# Designing a nanobody against a cupin

The target is a cupin from Hyphomicrobiales.

Target sequence: MQVAATNGATDLCIFEQWVDPATGAPTHSHTVEEVLTVVAGEAEMWIENNRAVLTAGQSIIIPAHRKHGFRNLGTALLHVHAVLASPIFEASFDGAAEPVRRWVS

Starting nanobody (both chains numbered sequentially): EVQLVESGGGLVQPGGSLRLSCAASGFTFEYSSMSWVRQAPGKGLEWVSYIDNFFGYTNYADSVKGRFTISRDNSKNTLYLQMNSLRAEDTASYYCARGDYFNNRYDVWGQGTLVTVSS

Structure prediction before any mutation:
Amino acid sequence: MQVAATNGATDLCIFEQWVDPATGAPTHSHTVEEVLTVVAGEAEMWIENNRAVLTAGQSIIIPAHRKHGFRNLGTALLHVHAVLASPIFEASFDGAAEPVRRWVS
Amino acid sequence: EVQLVESGGGLVQPGGSLRLSCAASGFTFEYSSMSWVRQAPGKGLEWVSYIDNFFGYTNYADSVKGRFTISRDNSKNTLYLQMNSLRAEDTASYYCARGDYFNNRYDVWGQGTLVTVSS
Repeated sequence: MQVAATNGATDLCIFEQWVDPATGAPTHSHTVEEVLTVVAGEAEMWIENNRAVLTAGQSIIIPAHRKHGFRNLGTALLHVHAVLASPIFEASFDGAAEPVRRWVS
Repeated sequence: EVQLVESGGGLVQPGGSLRLSCAASGFTFEYSSMSWVRQAPGKGLEWVSYIDNFFGYTNYADSVKGRFTISRDNSKNTLYLQMNSLRAEDTASYYCARGDYFNNRYDVWGQGTLVTVSS
């Protein structure tokens, strides 16, 4: 499920990720606030140097500009739901010259 | 059974190009971040490149930036490495791996494909 500028959103971007074992999201930042929720499975999520383990139903608020990432801690599929306070996805990764953008209309 | 099978290696002259492929089976490829890792003769493992499963983010070791391009085709369950401007120091066995360089965590490996760069 995906809500973004490409299908009429003006203020929010909502999407889901399914993540296999041994993988995750490398450290990155957004210019807007994000809420990450674990729908199923077990994740380690970090903001700067602070780490937490989240399981189904748990959420974490990532303030704008804060570097963060996550990894699948389990052996089963991780299912994550994300909300960003922007109608498009934009992320800045360390070492990248340009931000990664998705769903720009 | 979870498998990764590399192909496309061979002998090439300096300055030449090769495209490596990695065929994935036994898992939902689009849910995995993938890496290429190489091992030169008599050396340790060196991470080469990473591609995430969702964001479109790619990253490269400094030694290959600007020359190598990682890509994936989720409809074919295939990971690629386009290698241009090859040098003698690129001679290595190249492995496709499921996992992340930033966690140093790889749980599935291919058998590797040999790339030899030589006059």

All structures and binding outcomes here are predictions from modeled complexes, not measurements.

## Contacts across the binding loops

Q: In CDR2, binder Phe54 rests on target Phe15, Gln17, Arg102 and Trp103, and binder Tyr57 on Pro26 and Phe93. Is tyrosine in place of Phe54, with phenylalanine in place of Tyr57, predicted to be neutral for binding?

A: No, it is detrimental, and the start remains the running best. No reliable pose emerges. Adding one hydroxyl and removing another may disturb how these rings fit.

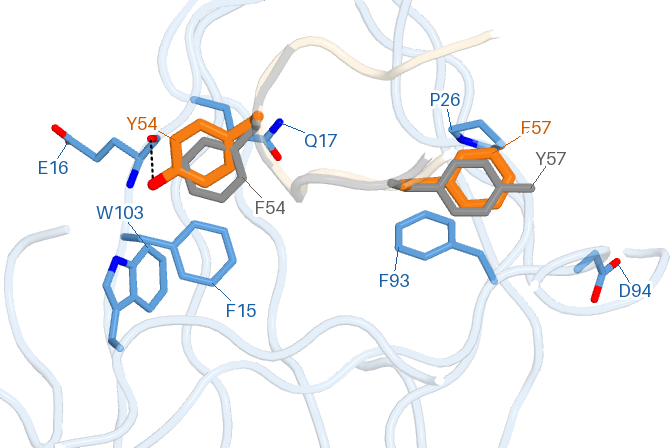
The swaps at 54 and 57 near target Phe15, Pro26 and Phe93, with old side chains gray, new ones orange and target residues blue. These views use one predicted model apiece and draw its polar contacts as dashes; the description keeps to bonds found in a majority of the models.

Q: Binder Tyr31 in CDR1 lies against target Trp18 and Leu77, and Asp107 in CDR3 against Ala22. Could tryptophan in place of Tyr31 and leucine in place of Asp107 tighten the hold?

A: No, the predicted hold is far looser. The pose is uncertain, but tryptophan may be too bulky here.

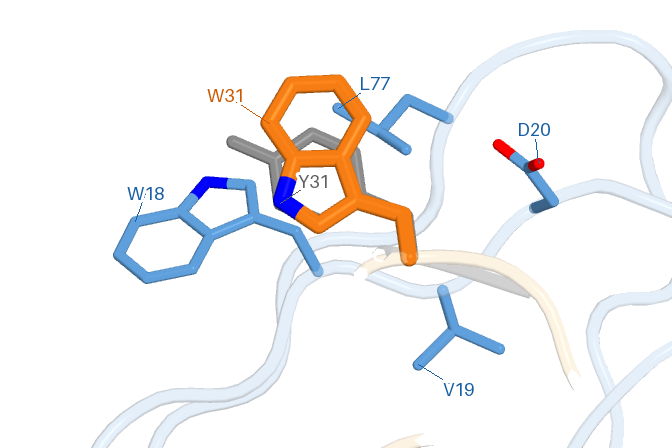
Tryptophan at 31 beside target Trp18 and Leu77.

Q: Binder Phe55 contacts target Gln17, Ala25, Phe89 and Phe93, while binder Phe102 covers Gly24, Ala25, Pro26 and Trp46. Is glycine in place of Phe55, with leucine in place of Phe102, a gain, a loss or neutral?

A: A large predicted loss, with no dependable pose. Removing both rings probably sacrifices much nonpolar packing.

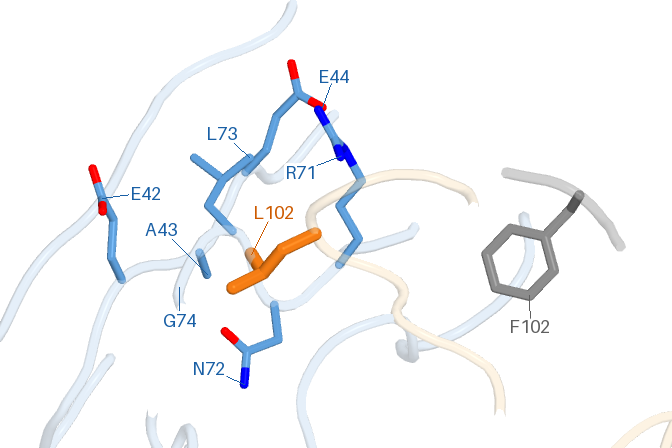
Leucine at 102, laid onto the earlier pose, with target Glu44 and Arg71.

## CDR3 and the target's Ala22 loop

Q: Binder Asp100 touches target Thr23 and hydrogen-bonds to the Gly24 backbone, while binder Asn103 meets Arg71. Would alanine in place of Asp100 and threonine in place of Asn103 make binding worse or better?

A: Far better, by prediction, and this candidate becomes the running best. Ala100 only grazes target Ala22, but Thr103 nestles against Ala22, Thr23 and Arg71 and hydrogen-bonds to the Ala22 backbone and, through its own backbone, to Arg71. Binder Arg105 gains a bond to the target's Gly74 backbone, while Asn53 loses one to Trp18. Threonine's hydroxyl and methyl seem to suit this partly polar patch, though shedding aspartate's charge may also help.

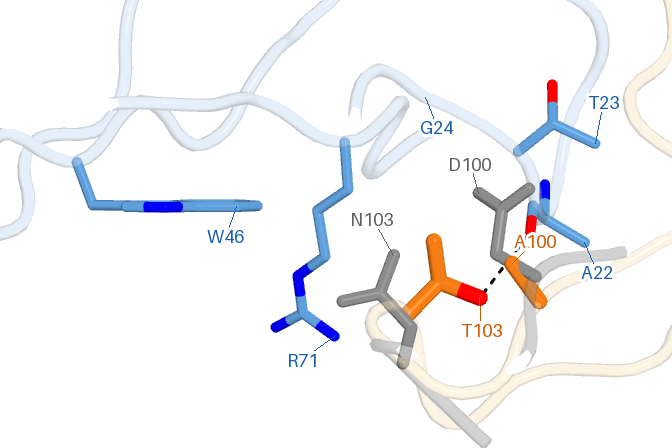
Thr103 and Ala100 near target Ala22, Thr23 and Arg71.

Q: Binder Gly99 skims target Ala22 and Thr23, near where binder Phe102 covers Gly24 to Pro26. Is histidine in place of Gly99, with methionine in place of Phe102, expected to be neutral?

A: No, it is detrimental. The binder docks differently, with Met102 against target Phe15, Gln17, Phe89 and Trp103, and His99 brushing Arg102. The altered loop may no longer fit its former site.

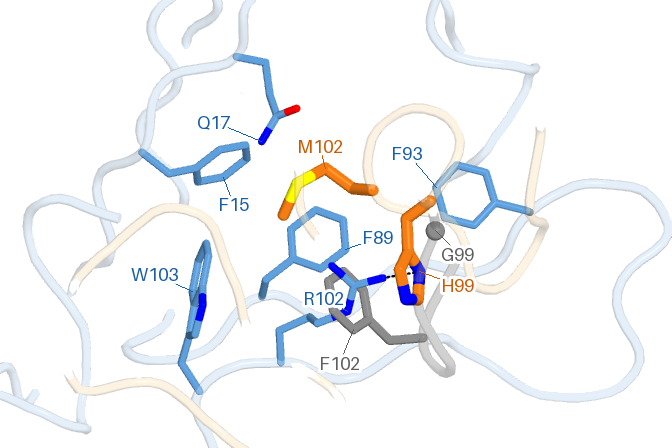
Met102 and His99 near target Phe15 and Arg102, with the old binder laid onto the new pose.

## The Phe89 patch and Asp20

Q: Binder Phe55 sits against target Ala25, Phe89 and Phe93, and binder Arg98 forms a salt bridge with Asp20. Could isoleucine in place of Phe55 and leucine in place of Arg98 strengthen the grip?

A: No, the computed grip is much weaker, and the pose is unresolved. Leucine cannot form a salt bridge, and branched isoleucine may fit poorly among aromatic rings.

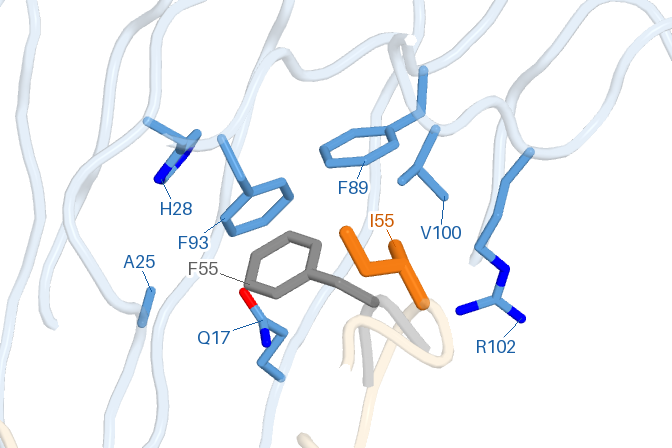
Isoleucine at 55 near target Phe89 and Phe93.

Q: At those same contacts, is tyrosine in place of Phe55, with lysine in place of Arg98, a gain, a loss or neutral?

A: A large predicted loss. Tyr55 keeps the packing and adds a hydrogen bond to target Gln17, but Lys98 hardly reaches Asp20. Binder Ser32 and Thr103 lose their bonds to Asp20 and Ala22. Arginine's reach and broad charged tip may matter beyond charge alone.

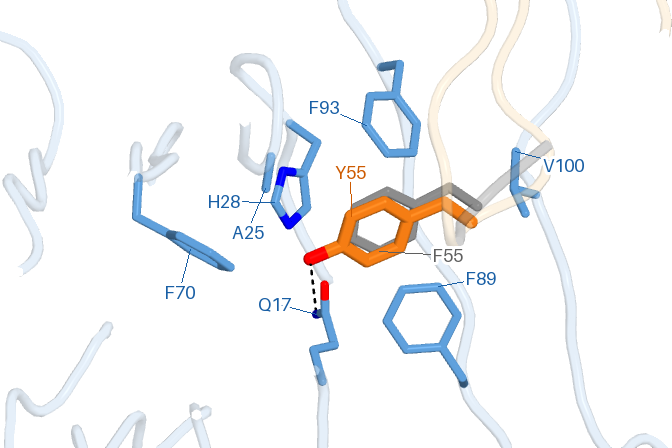
Tyrosine at 55 among target Gln17, Phe89 and Phe93.

Q: Binder Asp52 has no lasting target contact, and Tyr101 just brushes target Pro26. Would glutamate in place of Asp52 and phenylalanine in place of Tyr101 hurt or help binding?

A: They are predicted to hurt badly. Glu52 grazes target Gln17, Gly24 and Pro26, Phe101 makes no stable contact, and binder Phe102 leaves Trp46. These small shifts do not explain so large a drop.

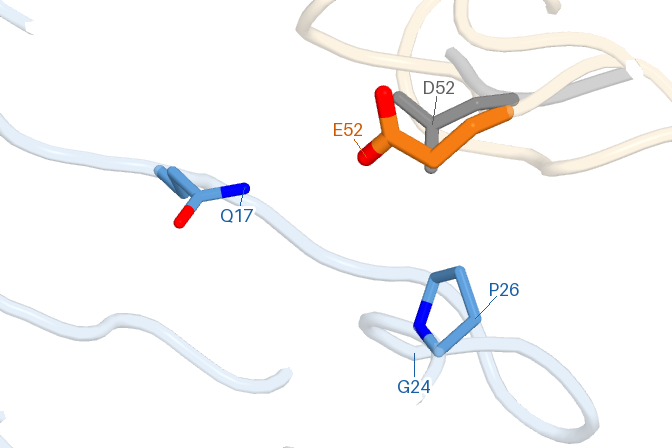
Glutamate at 52 near target Gln17, Gly24 and Pro26.

## CDR1 and position 103

Q: Binder Tyr31 leans on target Trp18 and Leu77, and Thr103 bonds to Ala22 and Arg71. Is glutamine in place of Tyr31, with aspartate in place of Thr103, modeled as neutral?

A: No, it is strongly detrimental, leaving no trustworthy pose. Glutamine lacks a ring, and aspartate may miss threonine's snug fit despite the positive Arg71 nearby.

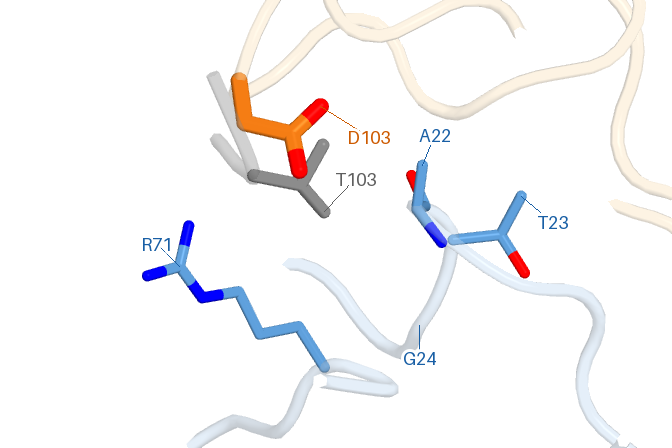
Aspartate at 103 near target Ala22 and Arg71.

Q: Binder Ser32 hydrogen-bonds to target Asp20, and Thr103 fits against Ala22, Thr23 and Arg71. Could alanine in place of Ser32 and glycine in place of Thr103 give a tighter hold?

A: No, a far looser one is predicted, with the placement in doubt. Both swaps remove hydroxyls that probably help anchor the binder.

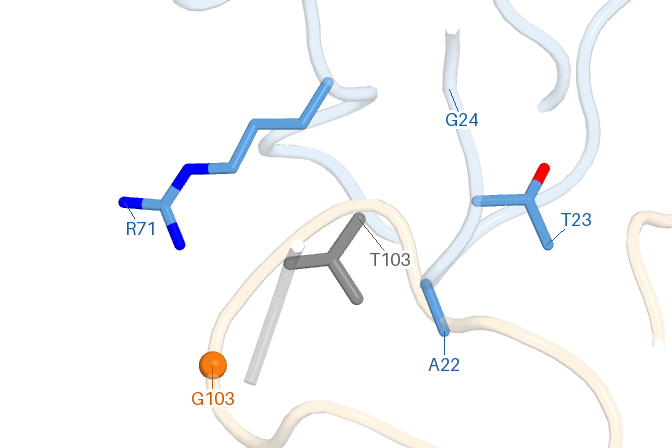
Glycine at 103, laid onto the earlier pose, near target Ala22 and Arg71.

## The aromatic residues of CDR1 and CDR2

Q: Binder Phe27 lightly touches target Asp20, while Tyr57 lies on Pro26 and Phe93 and bonds to the Asp94 backbone. Is tyrosine in place of Phe27, with tryptophan in place of Tyr57, a gain, a loss or neutral?

A: About neutral in the prediction, so neither swap is kept. Tyr27 remains peripheral. Trp57 keeps the packing and reaches target Val100, perhaps offsetting the lost hydrogen bond.

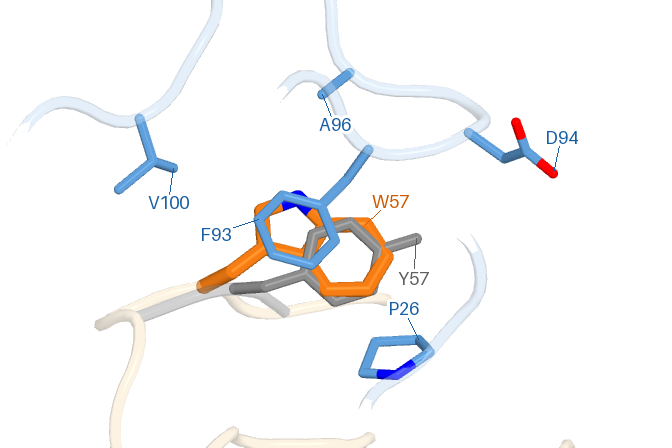
Tryptophan at 57 near target Pro26, Phe93 and Val100.

Q: Binder Tyr31 meets target Trp18 and Leu77, and Phe55 meets Phe89 and Phe93. Would aspartate in place of Tyr31 and leucine in place of Phe55 make binding worse or better?

A: Far worse, the model suggests, and it settles on no pose. Two rings disappear, and the new negative charge may be unwelcome near target Asp20.

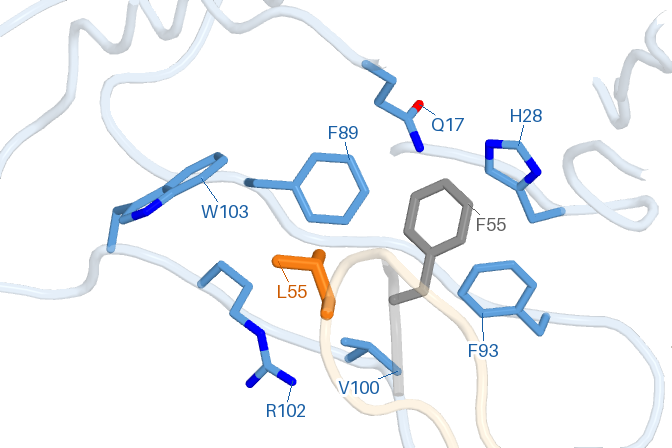
Leucine at 55 near target Phe89 and Phe93.

Q: Binder Phe55 and Tyr57 share target Phe93. Is leucine in place of Phe55, with proline in place of Tyr57, expected to be neutral?

A: No, it is very detrimental, and the docking is unreliable. Phe93 would lose both aromatic partners, and proline may distort the loop.

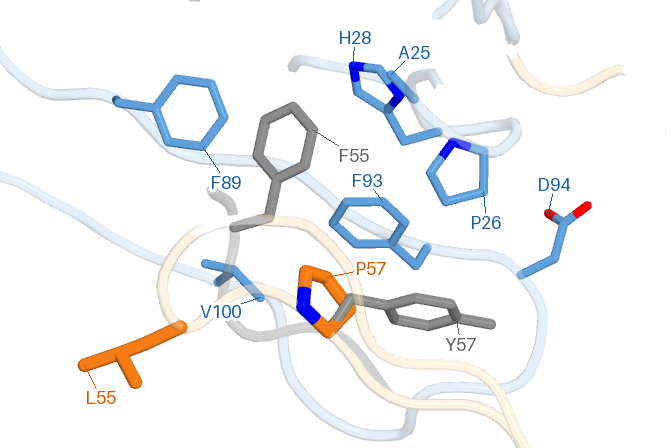
Pro57 and Leu55, laid onto the earlier pose, near target Pro26 and Phe93.

Q: Binder Phe55 fits against target Ala25, Phe89 and Phe93, and Gly99 skims Ala22 and Thr23. Could tryptophan in place of Phe55 and valine in place of Gly99 firm up the hold?

A: No, the predicted hold is much looser. The pose is unclear, but either larger side chain could crowd the interface.

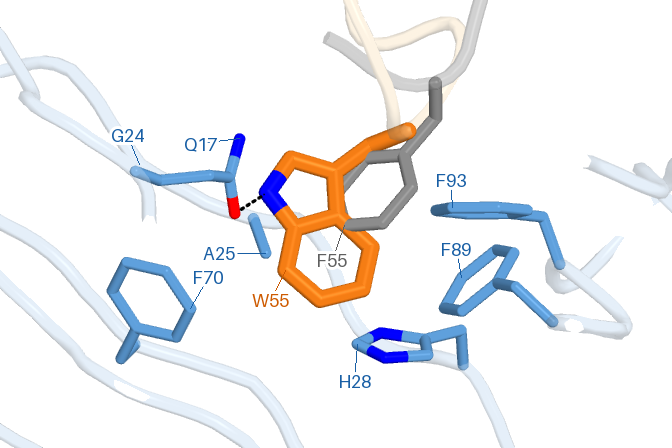
Tryptophan at 55 near target His28, Phe89 and Phe93.

## Around target Ala22 and Thr23

Q: Binder Phe102 spans target Gly24 to Pro26 and Trp46, while Arg105 touches Ala22 and bonds to the Gly74 backbone. Is valine in place of Phe102, with isoleucine in place of Arg105, a gain, a loss or neutral?

A: A large computed loss. Val102 retains only Gly24 and Pro26, Ile105 only Ala22, and Thr103 loses its bond to target Arg71. The shorter side chains apparently cover too little.

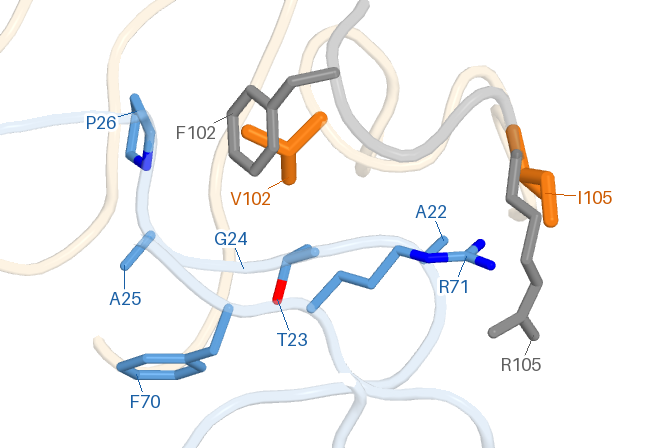
Val102 and Ile105 near target Ala22, Gly24 and Pro26.

Q: Binder Ala100 grazes target Ala22, which Arg105 also contacts. Would arginine in place of Ala100 and leucine in place of Arg105 weaken or improve binding?

A: They are predicted to weaken it greatly, with no convincing pose. Arginine may crowd position 100, and leucine's side chain cannot hydrogen-bond.

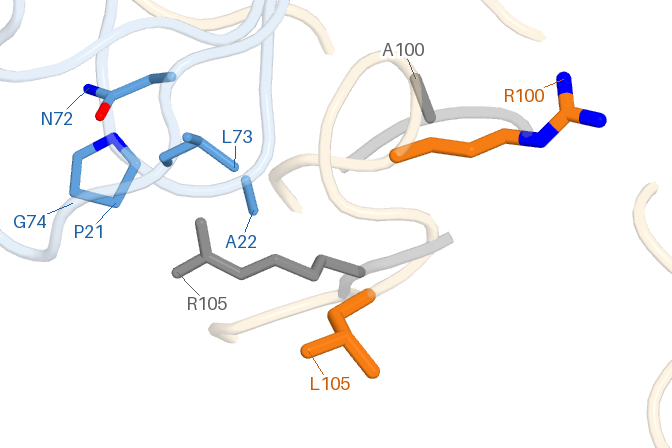
Leu105 and Arg100, laid onto the earlier pose, near target Ala22 and Gly74.

Q: Binder Ser33 rests on target Thr23, and Asn104 makes no steady contact. Is glycine in place of both Ser33 and Asn104 predicted to be neutral?

A: No, it is beneficial, and this candidate becomes the running best. Gly33 only brushes Thr23, Gly104 stays clear of the target, and binder Tyr50 leaves Pro26. The contacts do not explain the gain, though glycine might let the loops settle more easily.

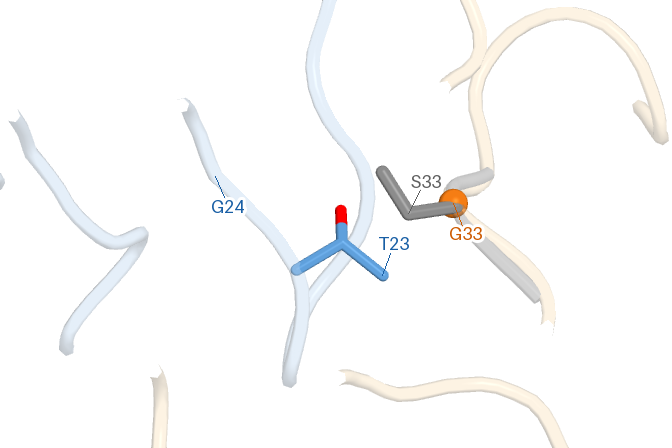
Glycine at 33 near target Thr23 and Gly24.

## What this target wants

The best design overall carries Gly33, Ala100, Thr103 and Gly104. It has a confidently modeled interface and is predicted to bind far better than the start.

Final sequence: EVQLVESGGGLVQPGGSLRLSCAASGFTFEYSGMSWVRQAPGKGLEWVSYIDNFFGYTNYADSVKGRFTISRDNSKNTLYLQMNSLRAEDTASYYCARGAYFTGRYDVWGQGTLVTVSS

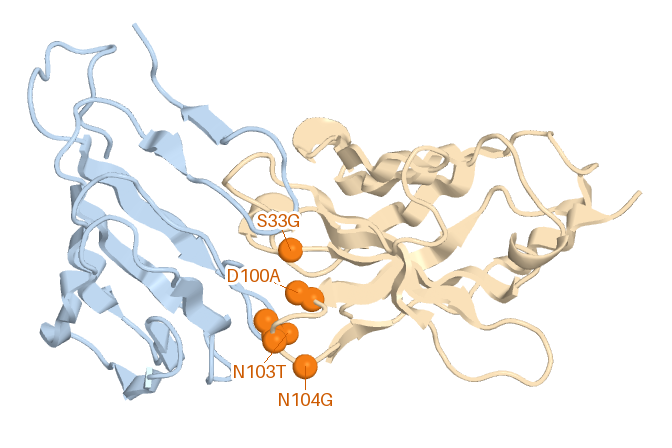
The final complex, with the target pale blue, the binder pale orange and changed side chains as orange spheres.

Because swaps come in pairs, each position's role is an inference. The predictions favor aromatic binder residues: Tyr31 against target Trp18 and Leu77, Phe54 against Phe15 and Trp103, Phe55 against Phe89 and Phe93, and Phe102 over Gly24 to Pro26. Position 57 appears to accept tyrosine or tryptophan.

They also favor precise polar contacts, with binder Ser32 and Arg98 holding target Asp20, and Thr103 bridging Ala22 and Arg71. Arginine is preferred at binder position 105, and small residues at 33, 99, 100 and 104.

The changes to avoid are removing the aromatic rings, resizing Phe55, shortening Arg98, replacing Thr103 and adding bulk at 99 or 100.